# Fitting a minibinder to a Bifidobacterium acyltransferase

The surface covered on this Bifidobacterium acyltransferase is a patch of loops and neighbouring helices, where hydrophobic side chains lie among amides and acids. The binder is an 85-residue minibinder.

Target sequence: MMVGDSVTSGTSDFIRETFPNGYIDGKPNRQMPEAEGIYRTDVAAGHQGSVVIFGLGTNGIIENEQEVQKLIDTTGGKPTFFVTIRMPYPWQETNNNKMLRAAAAKNPNVGIIDWHGYSEGHSEYFGEDGIHPGITGAEAYATMLRQAICGR

Starting binder sequence: LPKEDIKIVKQKYFFANGIYVLRLNTNDGSVYILEYPEEIKKIYVFVFSPDESHPKVYEFPANIKNAKQFIKKALELWKKAVQLQ

The predicted pose of the binder on its target:
């Protein structure tokens, strides 16, 4: 199951090709504090899988690790992954990725899928805003997710 | 649409890793106003609307290192950004 923002919704066709049995819930403008309610709604609708992926942090500033930890606690110890962000505002990028990494490091059931690192040096992955992937970037994003989850 | 109808429903100030942040929830969406004075002499206003995939981004010169002064200026700049759109 994947819950995310516009990066998730914009790459969802390629993610569905990679994970045909996975559930993807992506919508523009989502922020970390909203994710708990969205996750609970999707689980109540029967969409929980063996792993959870959160593609959040593109919108706004994550205040502290507790915002991320609260979401981790909601998954109930299920294998959980946070995808790092790349964006043209390095102070927001650095703050939000730091919060994701710090929370993941404190929780043995939580890992990082490093889109920030995977997309390094690849301006061709992004549209004009430097945030949202184009076709080439969407293929790369889905490939990154497959490698992280499936090991290949 | 009437800009005078946009109202703040909820606001929250916080400081995160050197960044002054005012988060607004409005009847028209959400807003982040931020300043990182250690590296930049600007305040950014990000306006998120429910029906748009990209925020509107405004930038204004600033060098405020005080929470109360930042909050006052951030609200002023948000109102200015609303008038520009």
């Amino acid at each position: 199951m994947m819950v995310g923002d516009s990066v998730t919704s914009g790459t969802s066709d390629f993610i569905r090709e990679t994970f045909p049995n996975g559930y993807i819930d992506g919508k523009p403008n989502r922020q970390m504090p909203e994710a708990e309610g969205i996750y609970r709604t999707d689980v109540a609708a029967g969409h929980q899988g063996s792993v959870v992926i959160f593609g959040l942090g593109t919108n706004g500033i994550i205040e502290n690790e507790q915002e991320v930890q609260k979401l981790i606690d909601t998954t109930g110890g299920k294998p959980t992954f946070f995808v790092t962000i790349r964006m043209p505002y390095p102070w927001q990028e650095t703050n939000n990725n730091k919060m994701l990494r710090a929370a993941a490091a404190k929780n043995p059931n939580v890992g990082i899928i490093d889109w920030h690192g995977y997309s390094e040096g690849h301006s061709e992955y992004f549209g004009e805003d430097g945030i949202h992937p184009g076709i080439t970037g969407a293929e790369a994003y889905a490939t990154m997710l497959r490698q992280a989850i499936c090991g290949r | 649409l009437p800009k005078e109808d946009i109202k703040i429903v909820k606001q929250k100030y916080f400081f995160a890793n050197g960044i002054y942040v005012l988060r607004l929830n409005t009847n028209d969406g959400s807003v982040y106003i931020l300043e990182y004075p250690e590296e930049i002499k600007k305040i950014y206003v990000f306006v998120f609307s429910p029906d748009e995939s990209h925020p509107k981004v405004y930038e204004f010169p600033a060098n405020i290192k005080n929470a109360k002064q930042f909050i006052k200026k951030a609200l002023e700049l948000w109102k200015k950004a609303v008038q520009l759109q």

All structures and binding effects here are computed, not measured, and may be mistaken. Each variant is compared with the working design, the best one so far.

## The first strand and the loop at position 52

Problem: Binder Phe14, on strand 1, has no assignable contacts because the starting design has no reliable pose. Would the F14V variant be expected to outcompete that design for the target?

Solution: No, it is predicted to lose. It also lacks a reliable pose, so contacts cannot explain why. Phe14 stays.

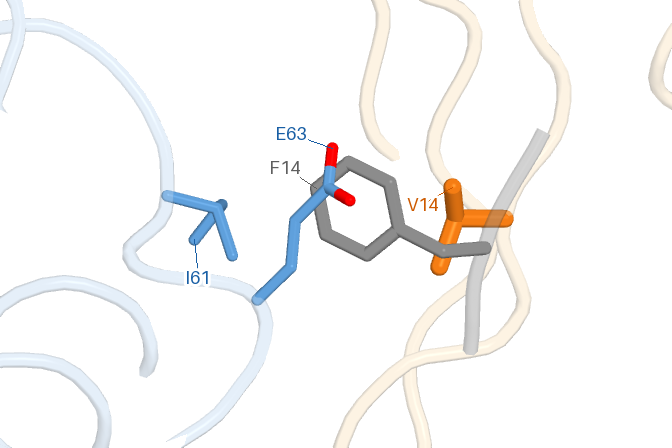
F14V near target Ile61 and Glu63, with the old side chain gray, the new one orange and target residues blue. Throughout, dashed lines are the polar contacts of just the one model drawn; the text goes by what most predictions agree on, which may be fewer bonds.

Problem: Binder Glu52 sits in a loop, its partners likewise unknown. Is there any predicted binding benefit from E52G?

Solution: Yes, a large predicted benefit, and E52G is carried forward. The binder now takes a defined position, with Gly52 just grazing target Pro28 and Asn29. Glycine removes a charge and frees the backbone, but these faint contacts do not explain the gain.

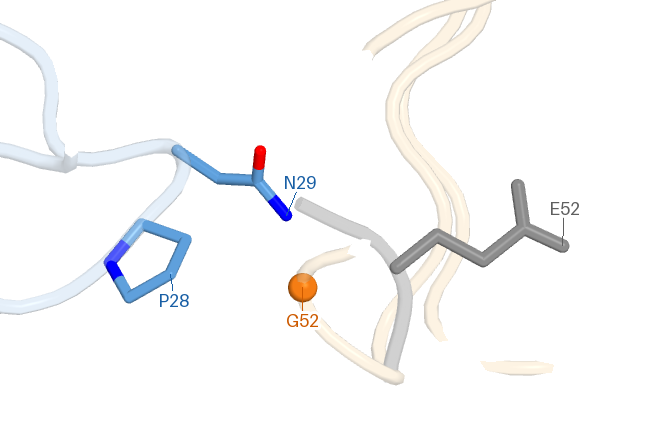
E52G beside target Pro28 and Asn29.

## The strands facing target Tyr89 and Trp91

Problem: Binder Phe46, on strand 4, rests against target Tyr89. Could F46Y boost predicted binding?

Solution: No, computed binding falls sharply, and the binder can no longer be placed reliably. The added hydroxyl may be hard to accommodate at a nonpolar contact. Phe46 stays.

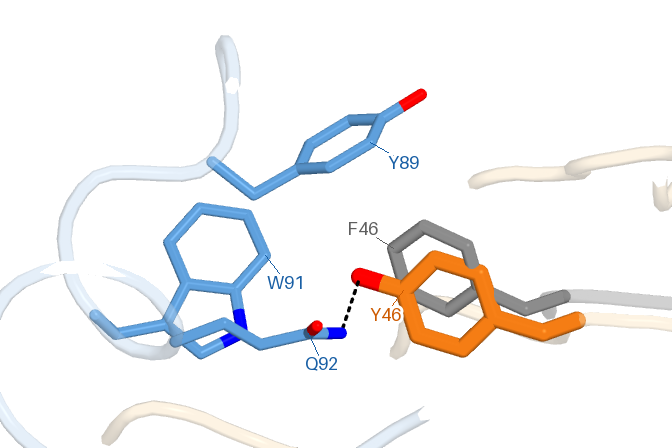
F46Y with target Tyr89, Trp91 and Gln92.

Problem: Binder Glu35, on strand 3, lies against target Ile61 and hydrogen-bonds to target Trp91 and Gln92. Does E35Q give the target a stronger predicted partner?

Solution: Yes, a stronger partner is predicted, and E35Q joins the working design. Gln35 keeps the same contacts, while binder Ile19 gains one with target Asn95. A neutral amide probably supplies the hydrogen bonds without the cost of partly burying a charge.

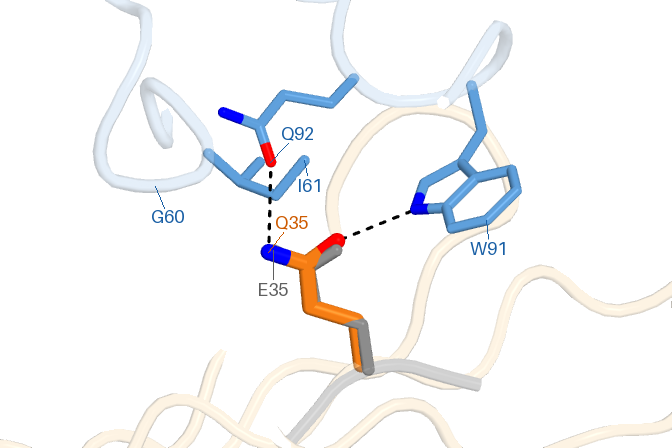
E35Q with target Gly60, Ile61, Trp91 and Gln92.

Problem: Binder Gln35 now spans target Ile61, Trp91 and Gln92. Can I make Q35R without expecting to lose binding?

Solution: No, predicted binding drops steeply, and no dependable pose remains. Arginine is probably too long for this site, and it brings back a charge. Gln35 stays.

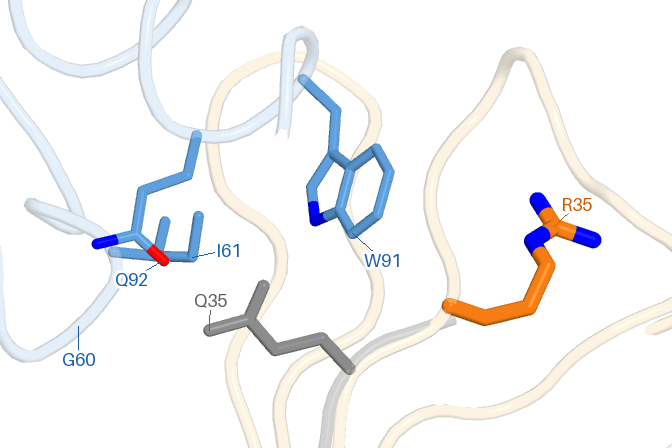
Q35R laid onto the earlier design's pose, with target Gly60, Ile61, Trp91 and Gln92.

Problem: Binder Pro37, further along strand 3, leans on target Trp91. Is modelled binding preserved in the P37D variant?

Solution: No, it is predicted to be greatly reduced, and the binder's placement becomes uncertain. Proline's nonpolar ring likely suits the indole much better than a carboxylate does, and may also steady the backbone. Pro37 stays.

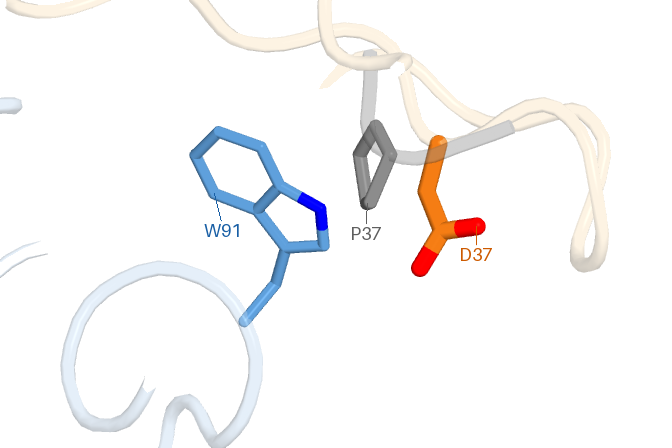
P37D next to target Trp91.

## Around target Ile61 and the neighbouring loops

Problem: Binder His54, in a loop, hydrogen-bonds to target Asp129 and touches target His132. Would the H54N variant be expected to outcompete the working design?

Solution: Plausibly not; they are modelled as evenly matched. Asn54 only brushes those residues, which suggests that the histidine's contacts contribute little. His54 stays.

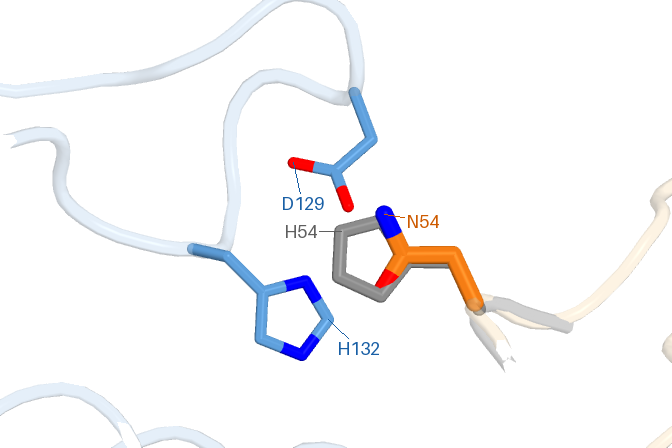
H54N with target Asp129 and His132.

Problem: Binder Ile33, on strand 3, makes only glancing contact with target Gln31, Asn59 and Gly60. Is any binding benefit expected from I33E?

Solution: Yes, a predicted benefit, and I33E is carried forward. Glu33 fits against target Gly60 and hydrogen-bonds to target Gln31 and the Ile61 backbone. Binder Arg23 also gains contact with Gln31 and a bond to that backbone, while binder His54 loses its bond to target Asp129. A hydrogen-bond acceptor likely suits this polar patch better than a hydrocarbon does.

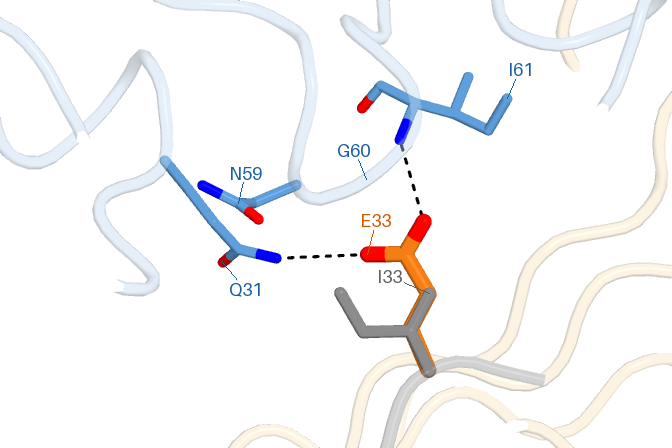
I33E among target Gln31, Asn59, Gly60 and Ile61.

Problem: Binder Ala16, on strand 1, sits against target Glu63. Could A16V boost computed binding?

Solution: No, predicted binding stays level. Val16 skims target Ile61, Ile62, Glu63, Asn95 and Met99, apparently fitting without settling firmly on any of them. Ala16 stays.

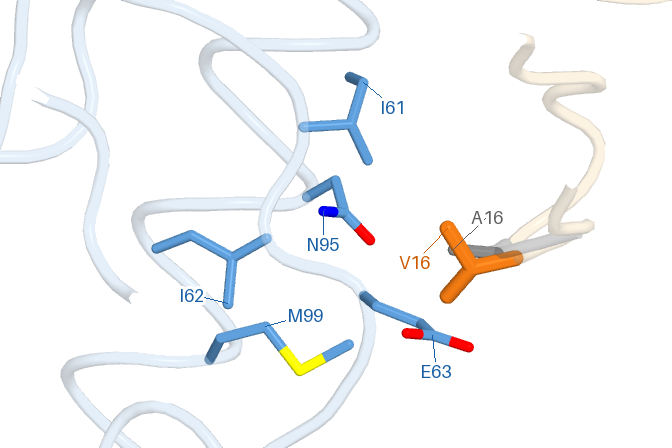
A16V with target Ile61, Ile62, Glu63, Asn95 and Met99.

Problem: Binder Val21, on strand 2, presses on target Ile61. Is V21Y predicted to give the target a stronger partner?

Solution: No, a far weaker one is predicted. Tyr21 still meets Ile61, and the backbone of binder Ser53 gains a hydrogen bond to target Asn29. However, binder Ile19 loses target Ile61 and Asn95, and binder Arg23 loses target Gln31. The large ring probably props its neighbours away from the surface. Val21 stays.

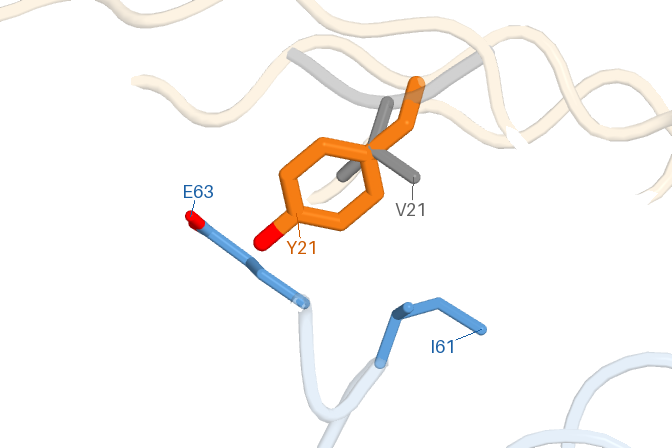
V21Y beside target Ile61 and Glu63.

Problem: Binder Gln35 combines contact with target Ile61 and hydrogen bonds to target Trp91 and Gln92. Can I make Q35I with no expected loss of binding?

Solution: No, predicted binding drops. Ile35 keeps the Ile61 contact but cannot form the hydrogen bonds, a likely cause. Binder Val57 also loses target Tyr89, although binder Lys12 gains a salt bridge to target Glu67. Gln35 stays.

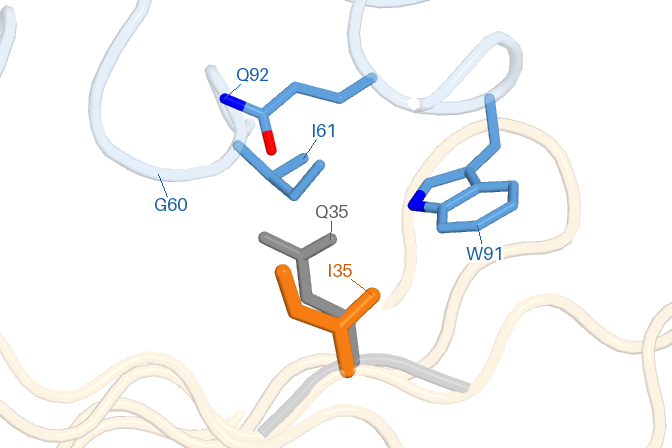
Q35I with target Gly60, Ile61, Trp91 and Gln92.

## Across the binder's sheet and its rim

Problem: Binder Tyr44, on strand 4, lies against target Tyr89 and Trp91. Is predicted binding preserved in the Y44F variant?

Solution: Yes, it is modelled as essentially preserved. Phe44 keeps only the Trp91 contact, so the hydroxyl and this position's contact with Tyr89 seem dispensable. Tyr44 stays.

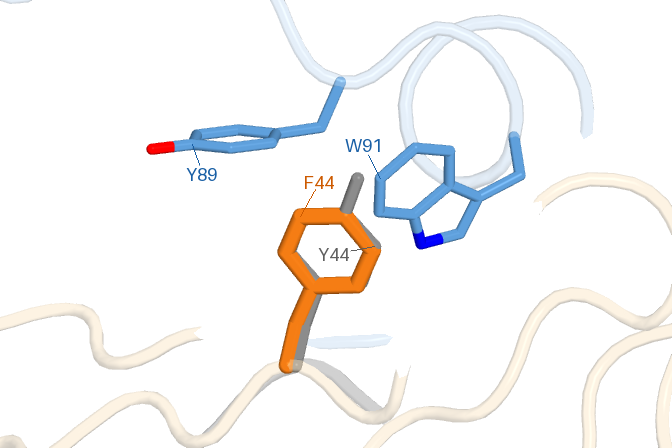
Y44F with target Tyr89 and Trp91.

Problem: Binder Lys12, on strand 1, forms a salt bridge with target Glu63. Would the K12R variant be predicted to outcompete the working design?

Solution: Plausibly not; their computed binding is about equal. Arg12 makes the same salt bridge, so either positive side chain appears to serve. Lys12 stays.

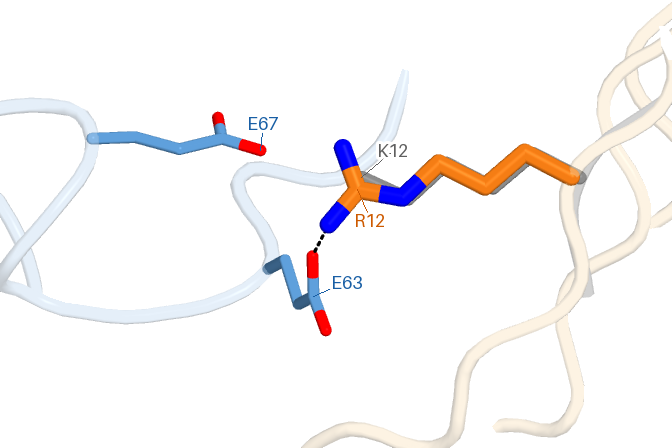
K12R near target Glu63 and Glu67.

Problem: Binder Gln35 touches target Ile61 and hydrogen-bonds to target Trp91 and Gln92. Is there any modelled binding benefit from Q35N?

Solution: Neither benefit nor harm is predicted. Asn35 keeps the hydrogen bonds and rests on Trp91 instead of Ile61, while binder Phe46 gains contact with target Trp91 and Gln92. The amide seems to matter more than its exact reach. Gln35 stays.

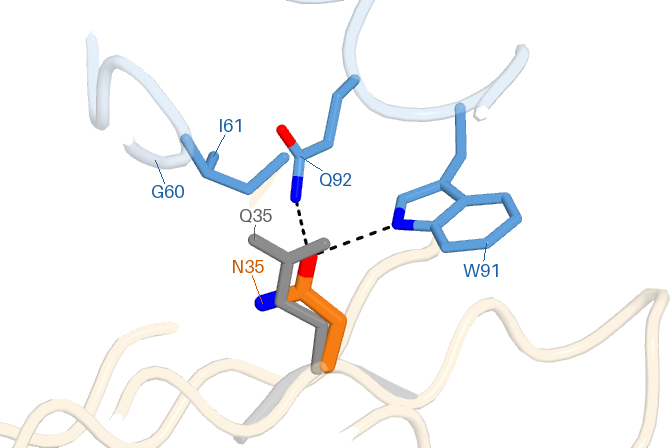
Q35N with target Gly60, Ile61, Trp91 and Gln92.

Problem: Binder Gly52 scarcely reaches target Pro28 and Asn29 from its loop. Could G52E, which restores the starting residue, boost predicted binding?

Solution: No, computed binding stays level. The Glu52 backbone hydrogen-bonds to target Asn29, and binder Ser53 meets target Pro28. Glycine's earlier advantage thus seems to depend on context, perhaps fading once binder Glu33 and Gln35 help hold the interface. Gly52 stays.

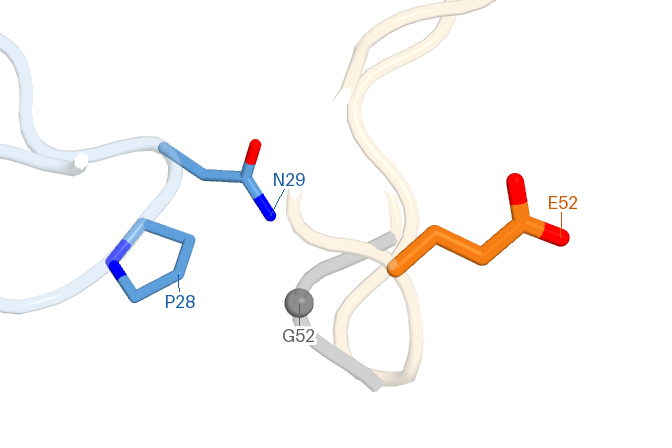
G52E beside target Pro28 and Asn29.

Problem: Binder Ala16 rests on target Glu63. Is A16L expected to give the target a stronger partner?

Solution: No, the predicted partner is much weaker. Leu16 contacts target Glu63 and Met99, but binder Ile19 parts from target Ile61 and Asn95, and binder Arg23 from target Gln31. The same losses accompany V21Y, suggesting that leucine acts as a wedge where valine still fits. Ala16 stays.

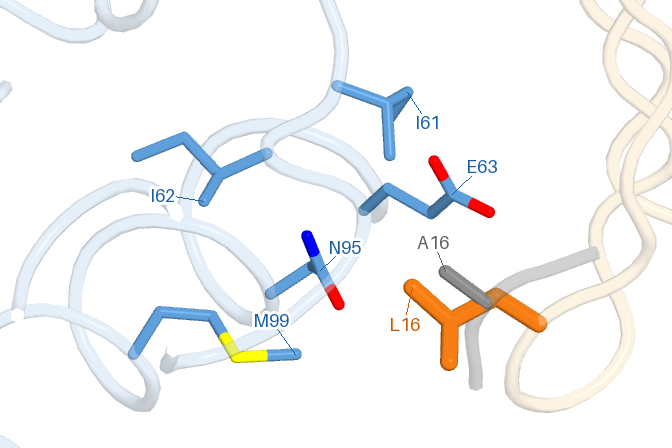
A16L with target Ile61, Ile62, Glu63, Asn95 and Met99.

Problem: Binder Gln35 reaches target Ile61, Trp91 and Gln92. Can I make Q35S and expect binding to hold?

Solution: No, modelled binding drops. Ser35 hardly meets Ile61 and Trp91, and although polar, it is probably too short to make the amide's hydrogen bonds. Binder Ile19 also loses target Asn95, and binder Glu33 loses its bond to target Gln31. Gln35 stays.

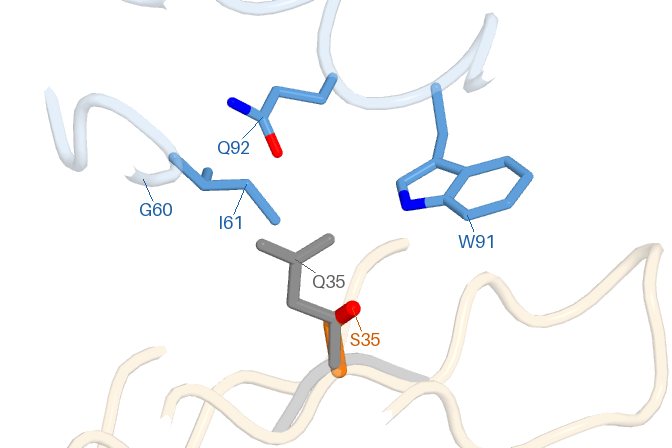
Q35S with target Gly60, Ile61, Trp91 and Gln92.

Problem: Binder Tyr44 contacts the target's aromatic pair, Tyr89 and Trp91. Is computed binding preserved in the Y44W variant?

Solution: Yes, predicted binding is essentially unchanged. Trp44 touches both residues, though binder Gln35 loses its hydrogen bond to target Gln92. The position seems to accept aromatic rings of different sizes. Tyr44 stays.

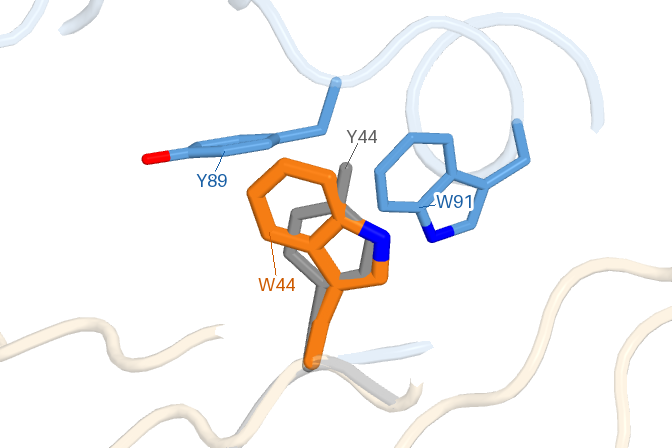
Y44W with target Tyr89 and Trp91.

Problem: Binder Phe46 sits against target Tyr89. Would the F46M variant be expected to outcompete the working design?

Solution: Plausibly not; they are predicted to be evenly matched. Met46 keeps the Tyr89 contact. Taken with F46Y, this suggests that the site needs a nonpolar side chain, with or without a ring. Phe46 stays.

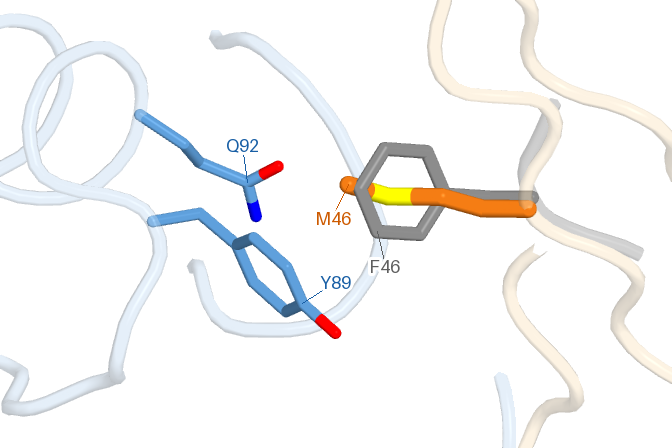
F46M near target Tyr89 and Gln92.

## The whole interface

The best design overall carries I33E/E35Q/E52G. It has a confidently modelled interface and is predicted to bind far better than the start.

Final binder sequence: LPKEDIKIVKQKYFFANGIYVLRLNTNDGSVYELQYPEEIKKIYVFVFSPDGSHPKVYEFPANIKNAKQFIKKALELWKKAVQLQ

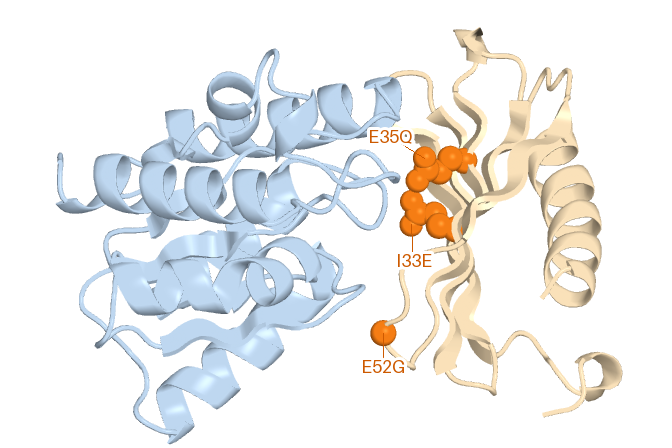
The final complex, with the target pale blue, the binder pale orange and the I33E/E35Q/E52G substitutions as orange spheres.

The predictions favor a sheet that lays snug, largely nonpolar side chains over the target's hydrophobic residues. Binder Phe14, Ile19 and Val21 cover target Ile61; binder Ile19, Pro37, Ile40 and Tyr44 surround target Trp91; and binder Tyr44, Phe46 and Val57 meet target Tyr89. Position 44 accepts tyrosine, phenylalanine or tryptophan, and position 46 accepts phenylalanine or methionine.

Among the binder's polar positions, the predictions favor a neutral amide at 35, bonding to target Trp91 and Gln92, and glutamate at 33, bonding to target Gln31 and the Ile61 backbone. Lysine or arginine serves at 12, and histidine or asparagine at 54. Glycine at 52 helps the starting sequence greatly, but glutamate does as well once Glu33 and Gln35 are present.

The predictions argue against too much bulk near target Ile61 and Glu63, such as leucine at binder position 16 or tyrosine at 21, and against shrinking 14 to valine, at least in the starting sequence. They also favor keeping a hydroxyl off the ring at 46, aspartate out of 37, and charged, purely hydrophobic or very short side chains out of 35.